Biochemist: What surface of the target does the binder cover?

Structural biologist: A patch of helices and loops on a ClbS/DfsB family four-helix bundle protein from Halolactibacillus. It mixes aromatic side chains with small polar ones and several lysines. The structures and binding effects here are all computed, not measured in a laboratory.

Biochemist: The target sequence is: MVKPKTKETLIEQAHRQFNQMFNMLEGLSSEDKMTAFSFDKPKSDQAAHWTRDKNLRDIYIHLYEWHKLLINWLTTNLNNQSSAFLPNAYNWKTYGDMNMMFWEKHQITSYDHAEKMLKNSHREVMDLIANLDEKGLFEKGFYDWSGTTSIGSYCVSATCSHYEWAMNKMKRHRKKVLS

The starting design, a 72-residue minibinder, is: SLTEEEERQIEDIDRRLSEREDPAIVGFIIMQLEGGKKLASVLAYLESNANVVRENAELIRMLREFKRELGE

Computed backbone of the complex, before any changes:
């Protein structure tokens, strides 16, 4: 995946990847969409998310929660109230514990509800991006609360990068259930 | 302030990490590099926690390889 570096390419690519993700799944039955993953993990890949995410609902929740981190961070800081991107209880060494907390919190959330939550959060993220200009999005250090990088990098991470990651798992699930 | 070659190196690292790893931690690593931090510094930060090393062994191996490739 080539990461977008402009507002226009970010918006186009994020919407395109989001739509591709759901178009792939619309070819599956309701039963297949709710079936637990049974695909083989990459042999050399022991990343925790291969164990954490049991089904499509868990993927939707993970995407949704990372959208919410972004939305809260953007709206709080753009409203001149200080906030770090990760909640105070976590840091980039303990982000995996945060992801497990998100996973556990939503084990009672239905597939259909998680899907609606994700579609709504994508729209909210895209609305926020649309209201920022090119400099605000992609000039490094334009906002001091993004440190030495741009808030566009955070937006790309929570959208394009996460959608690419999600589609890789969805493709493996689709291949397995259609085989 | 990053050169074109540095940007290409970061894009290559991003692609190679993204094929295997959680986009959240990949995003963090790439943001640090794009902001001008050395790969060695990002690796040292992550390696300082024994749980991170144990739970993310493949990530740590890849970062060590990248550090060698960059001559750091």

Trial 1 swaps in a histidine, A24H. What happens?

Structural biologist: Predicted affinity decreases. The binder's Ala24, in helix 2, packs against the target's Trp66 and Tyr95. Histidine keeps those contacts, packs on the target's His162 too, and hydrogen-bonds to His62 and His162. Extra contacts don't guarantee a gain: a bulky polar ring may be costly to bury where a methyl group fits. The starting design remains the parent, the best so far, on which each trial builds.

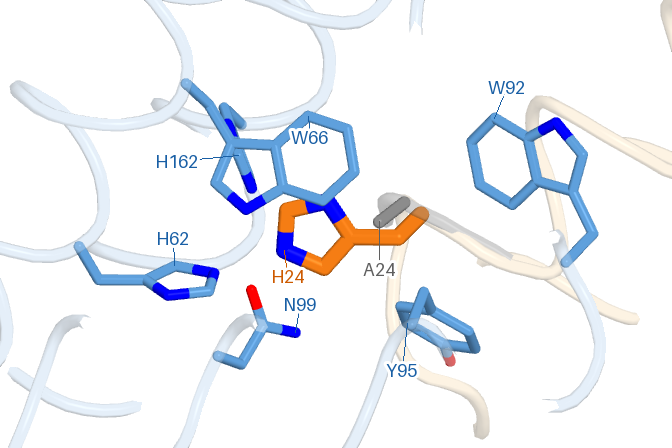
A24H, with the old side chain in gray, the new one in orange, and target residues including His62, Trp66, Tyr95 and His162 in blue. Each close-up shows one of several predicted models, with close polar atoms joined by dashes; some don't hold up in repeat predictions, and the text doesn't count them.

Biochemist: What about G27D with N49S in trial 2?

Structural biologist: That pair is a predicted gain and becomes the parent. The binder's Gly27, in helix 2, only grazes the target's Ser157. Aspartate packs against that serine, hydrogen-bonds to it and Ser161, and forms a salt bridge with the target's Lys3. In a binder loop, Ser49 rests on the target's Lys93 as asparagine does. A carboxylate suits a site of hydroxyls and an amine, so Asp27 is the likelier contributor, though the swaps aren't separated.

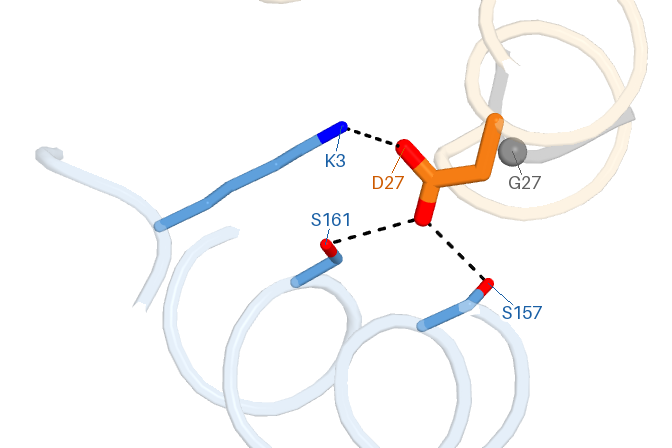
G27D with the target's Lys3, Ser157 and Ser161.

Biochemist: Trial 3 is E21S.

Structural biologist: Predicted binding is about the same, so the parent stays. The binder's Glu21 sits in a loop near the like charge of the target's Asp45. Serine removes that pairing but only brushes the target, while the binder's Asn56 gains a hydrogen bond to the target's Tyr95. The apparent repulsion probably costs little at this flexible spot.

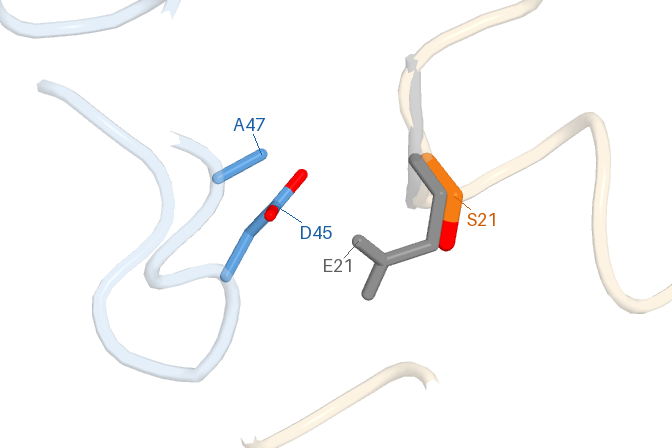
E21S beside the target's Asp45 and Ala47.

Biochemist: And I25V, G35Y and S49E together in trial 4?

Structural biologist: A large predicted loss, and none is kept. In binder helix 2, Val25 still packs on the target's Tyr95, and Tyr35 rests against Thr148, which glycine hardly reaches. Glu49 largely loses serine's contact with the target's Lys93, despite their opposite charges. The binder's Met31 also comes off Thr149, and its Glu34 loses a backbone hydrogen bond to Lys140. The tyrosine may disturb that end of the helix, but no swap can be singled out.

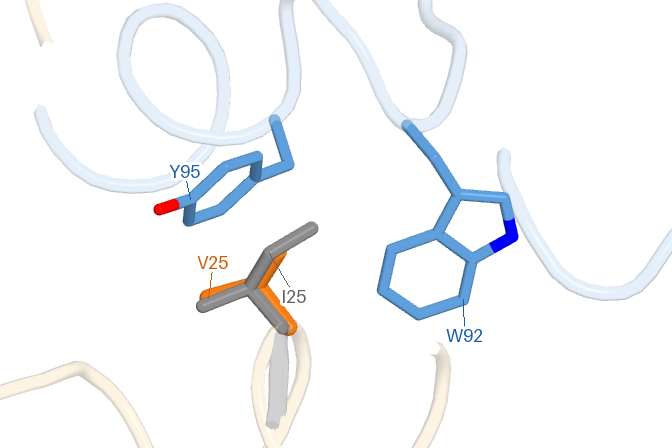
I25V with the target's Trp92 and Tyr95.

Biochemist: How does M31A fare in trial 5?

Structural biologist: It is predicted to bind worse, so methionine stays. From binder helix 2, Met31 lies across the target's Thr149, Ser153 and Tyr154. Alanine scarcely reaches the threonine and serine and loses the tyrosine. This patch seems to need a long, flexible nonpolar side chain to cover it.

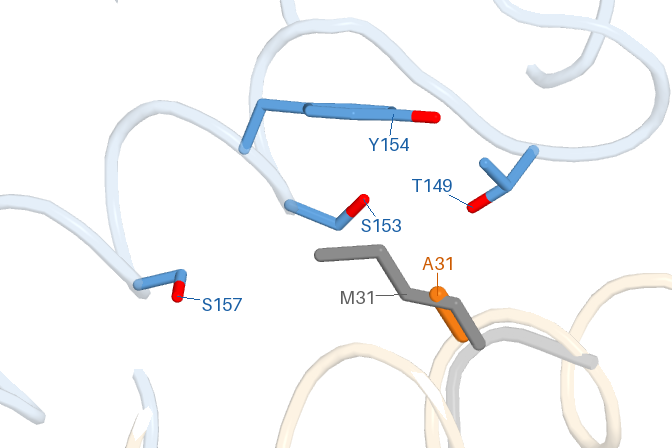
M31A with the target's Thr149, Ser153, Tyr154 and Ser157.

Biochemist: Trial 6 combines D14L and E34F.

Structural biologist: Predicted affinity decreases sharply, and both are dropped. In binder helix 1, Leu14 gives up aspartate's salt bridge to the target's Lys3 and finds no lasting contact. In helix 2, Phe34 loses the backbone hydrogen bond to the target's Lys140 and only skims that region. The binder's Glu11 also loses its salt bridge to Lys5. Trading acids for hydrophobic groups beside lysines plausibly removes attraction without adding useful packing.

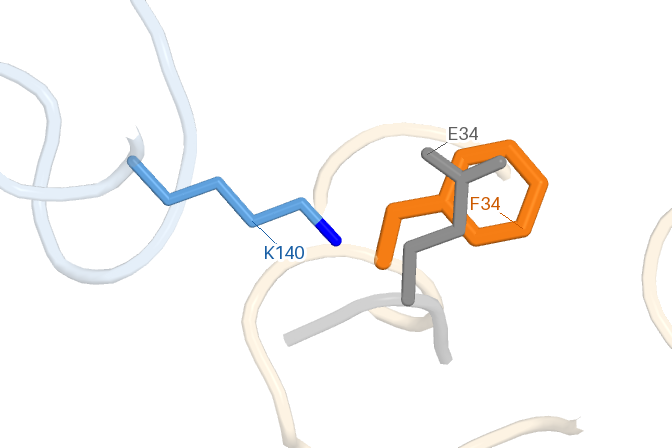
E34F beside the target's Lys140.

Biochemist: What do P23Y and E34W do in trial 7?

Structural biologist: They are far inferior by the score, leaving the parent unchanged. The binder's Pro23, at the start of helix 2, nestles against the target's Ser161, His162 and Trp165. Tyrosine trades His162 for Glu164. The binder's Trp34 keeps the backbone hydrogen bond to Lys140 and adds packing there. The contacts hardly explain so large a loss. Proline's compact, rigid ring may matter, or either aromatic may be too bulky.

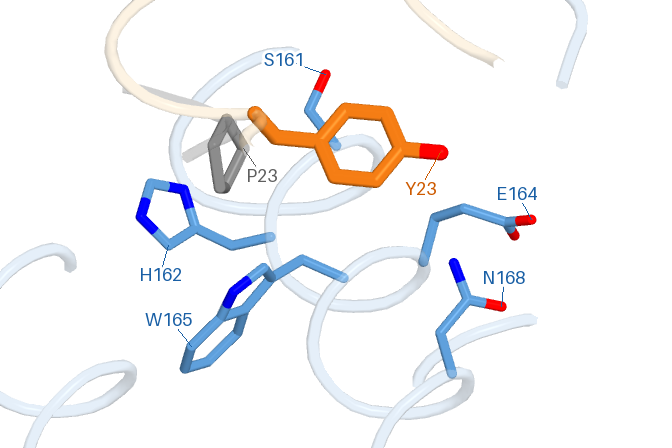
P23Y with target residues including Ser161, His162, Glu164 and Trp165.

Biochemist: Trial 8 is R20Y.

Structural biologist: Predicted affinity increases, and this becomes the parent. In binder helix 1, Arg20 makes only glancing contact with the target around Ser44 and His49. Tyrosine packs on the target's Gln46 and Ala47. Next door, the binder's Glu21 gains a backbone hydrogen bond to His49, packing on Trp50 and a salt bridge to Arg172. The flat ring probably settles against this target loop better than a mobile, charged chain does.

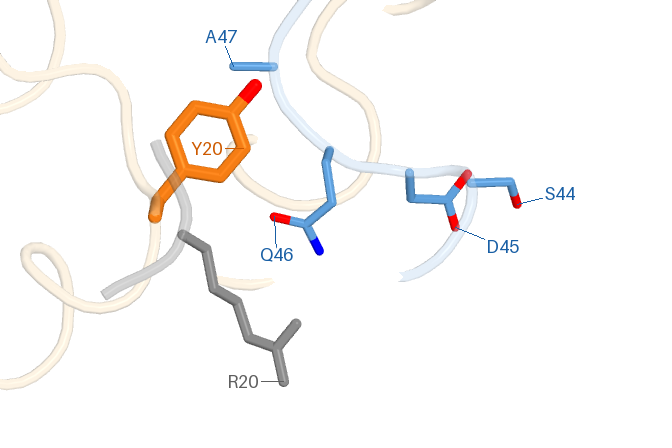
R20Y with the target's Ser44, Asp45, Gln46 and Ala47.

Biochemist: Then E6Q, V52F and E58N in trial 9?

Structural biologist: The design is superior by the score, and all three carry forward. Binder position 6 has no stable target contact either way. In helix 4, Phe52 keeps valine's packing on the target's Lys93 and extends to Tyr95. In helix 5, Asn58 rests on the target's Gln46, whereas glutamate lies against Asp45. The binder's Tyr20 now packs on Pro42 and makes backbone hydrogen bonds with His49 and Trp50, while Glu21 loses its recent contacts. Broader aromatic packing and one less acid beside Asp45 could both help, but the credit can't be divided.

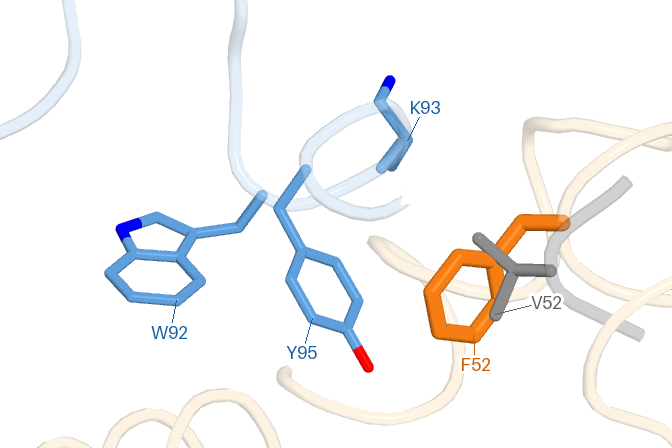
V52F with the target's Trp92, Lys93 and Tyr95.

Biochemist: Trial 10 pairs E11Y with F52D.

Structural biologist: That is a predicted loss, so neither is adopted. In binder helix 1, Tyr11 forfeits glutamate's salt bridge to the target's Lys5 and just grazes the chain's N-terminus. Asp52 loses phenylalanine's packing on Lys93 and Tyr95, and the binder's Asp22 slips off the target's His49. Either swap could be responsible, but Lys93 appears to offer a surface for packing, since the new acid fails to pair with it.

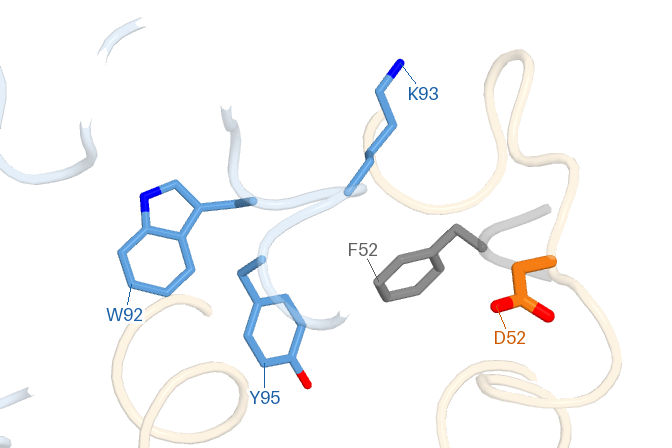
F52D with the target's Trp92, Lys93 and Tyr95.

Biochemist: What about Y20F and P23M in trial 11?

Structural biologist: The pair is predicted to bind much worse and is discarded. The binder's Phe20 holds none of tyrosine's contacts with the target's Pro42, His49 and Trp50, which suggests the hydroxyl helps seat the ring. Met23 touches the same target residues as proline, though it lacks proline's backbone rigidity. Farther off, the binder's Gly35 gains a backbone hydrogen bond to Thr148, and Phe52 leaves Tyr95. Both swaps remain suspects.

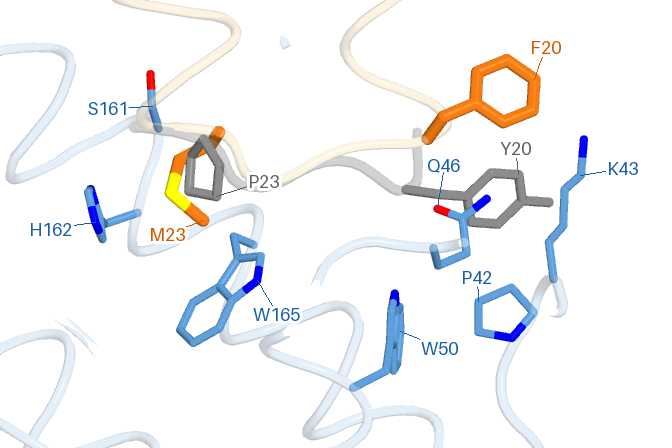
Y20F and P23M with target residues including Pro42, Trp50, Ser161, His162 and Trp165.

Biochemist: Trial 12 brings D14Q, S48Q and E55S.

Structural biologist: Predicted affinity is essentially unchanged, and the parent stands. The binder's Gln14 replaces a salt bridge to the target's Lys3 with a hydrogen bond, and that lysine's salt bridge moves from the binder's Asp27 to Glu34. In helix 3, Gln48 hydrogen-bonds to the target's Lys93, as serine does. Ser55, in helix 4, removes a like charge near the target's Asp97, but the binder's Arg61 comes close to Lys43. These polar exchanges may be minor, or may cancel.

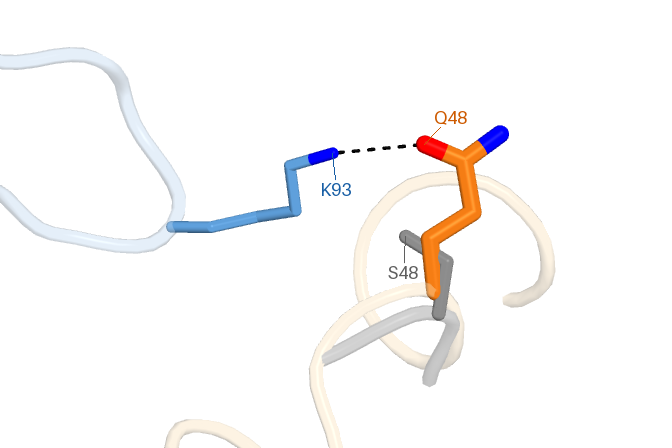
S48Q beside the target's Lys93.

Biochemist: And I25S, D27L and E34S in trial 13?

Structural biologist: A large predicted loss, so none carries forward. The binder's Ser25 exchanges packing on the target's Tyr95 for a hydrogen bond. Leu27 packs on Tyr154 and Ser157 but cannot make aspartate's salt bridge or hydrogen bonds, and Ser34 loses the link to Lys140. The whole binder shifts, with Asp14 gaining packing on Lys3 and Tyr20 losing its contacts. Changing so much of helix 2 probably unseats it.

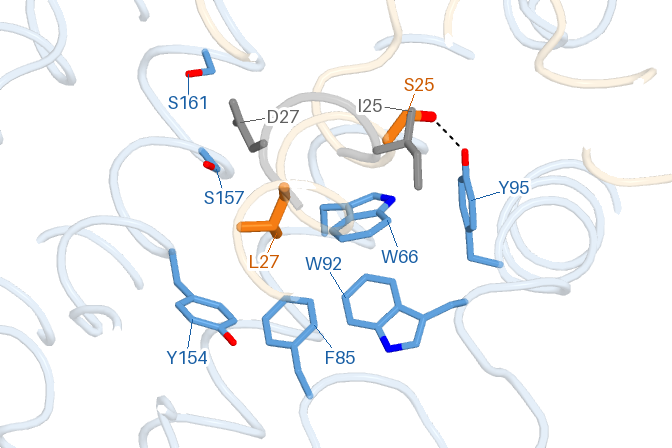
D27L and I25S with target residues including Tyr95, Tyr154, Ser157 and Ser161.

Biochemist: Trial 14 is E19L with D27N.

Structural biologist: It is inferior by the score, and the parent is retained. Binder position 19, in helix 1, goes from brushing the target's Asn168 to no lasting contact. Asn27 keeps the hydrogen bonds to Ser157 and Ser161, but its salt bridge to Lys3 becomes a hydrogen bond. Elsewhere, the binder's Asp22 pairs with the target's Arg52, and Glu21 nears Asp45. Since asparagine is nearly aspartate's shape, the charge may matter, although E19L could contribute.

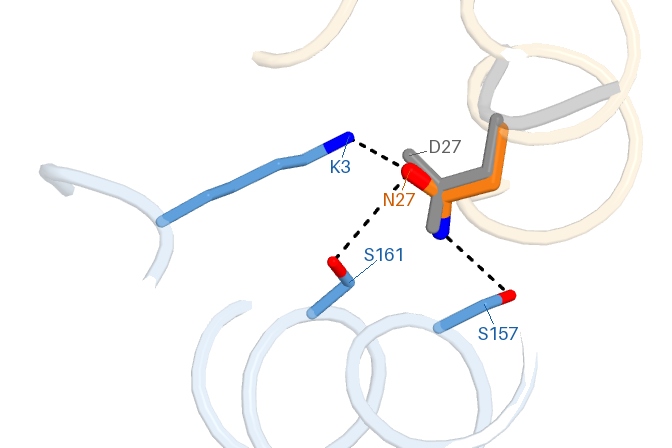
D27N with the target's Lys3, Ser157 and Ser161.

Biochemist: What does D14S do in trial 15?

Structural biologist: Predicted binding holds about level, so Asp14 stays. The binder's Ser14 loses the salt bridge and hardly reaches the target's Lys3. That bridge looks dispensable, perhaps because the parent also offers this lysine Asp27. It hints that trial 6 suffered from E34F or from leucine itself, more than from losing Asp14.

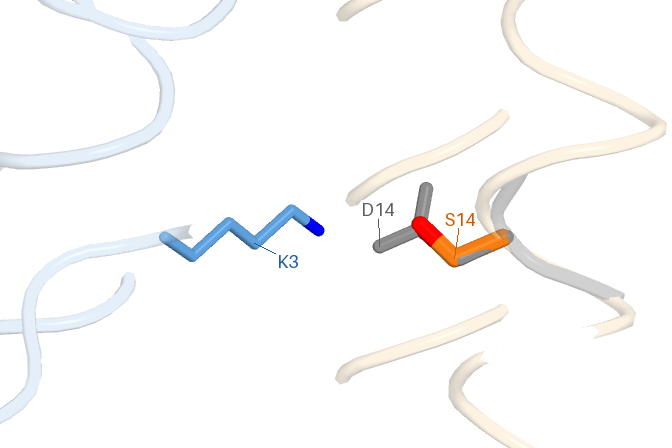
D14S beside the target's Lys3.

Biochemist: Which design is best overall?

Structural biologist: The one from trial 9, carrying E6Q, R20Y, G27D, N49S, V52F and E58N. It is predicted to bind far better than the start, with a confidently modelled interface.

Its sequence is: SLTEEQERQIEDIDRRLSEYEDPAIVDFIIMQLEGGKKLASVLAYLESSANFVRENANLIRMLREFKRELGE

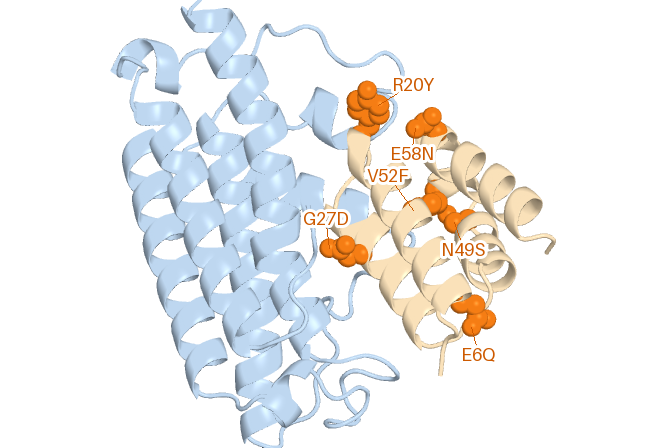
The final complex, with the target in pale blue, the binder in pale orange, and side chains that differ from the start as orange spheres.

Biochemist: So what does this target want from a binder?

Structural biologist: The predictions favor an interface centered on binder helix 2: small Ala24 against the target's Trp66, long nonpolar Met31 across Thr149, Ser153 and Tyr154, and acidic Asp27 among Lys3, Ser157 and Ser161. The binder's Pro23, Ile25 and Phe28 pack on the target's Trp165, Tyr95 and Trp92, respectively, though none is tested alone. On the flanks, the predictions favor tyrosine at binder position 20, by the target's Pro42 and Trp50, and probably phenylalanine at 52, over Lys93 and Tyr95. Binder positions 14 and 21 tolerate serine.

They argue against histidine at binder position 24, shortening Met31, and probably removing the charge at 27. Replacing Pro23 or Glu34 also looks risky: every such trial is a large predicted loss, though always alongside other swaps.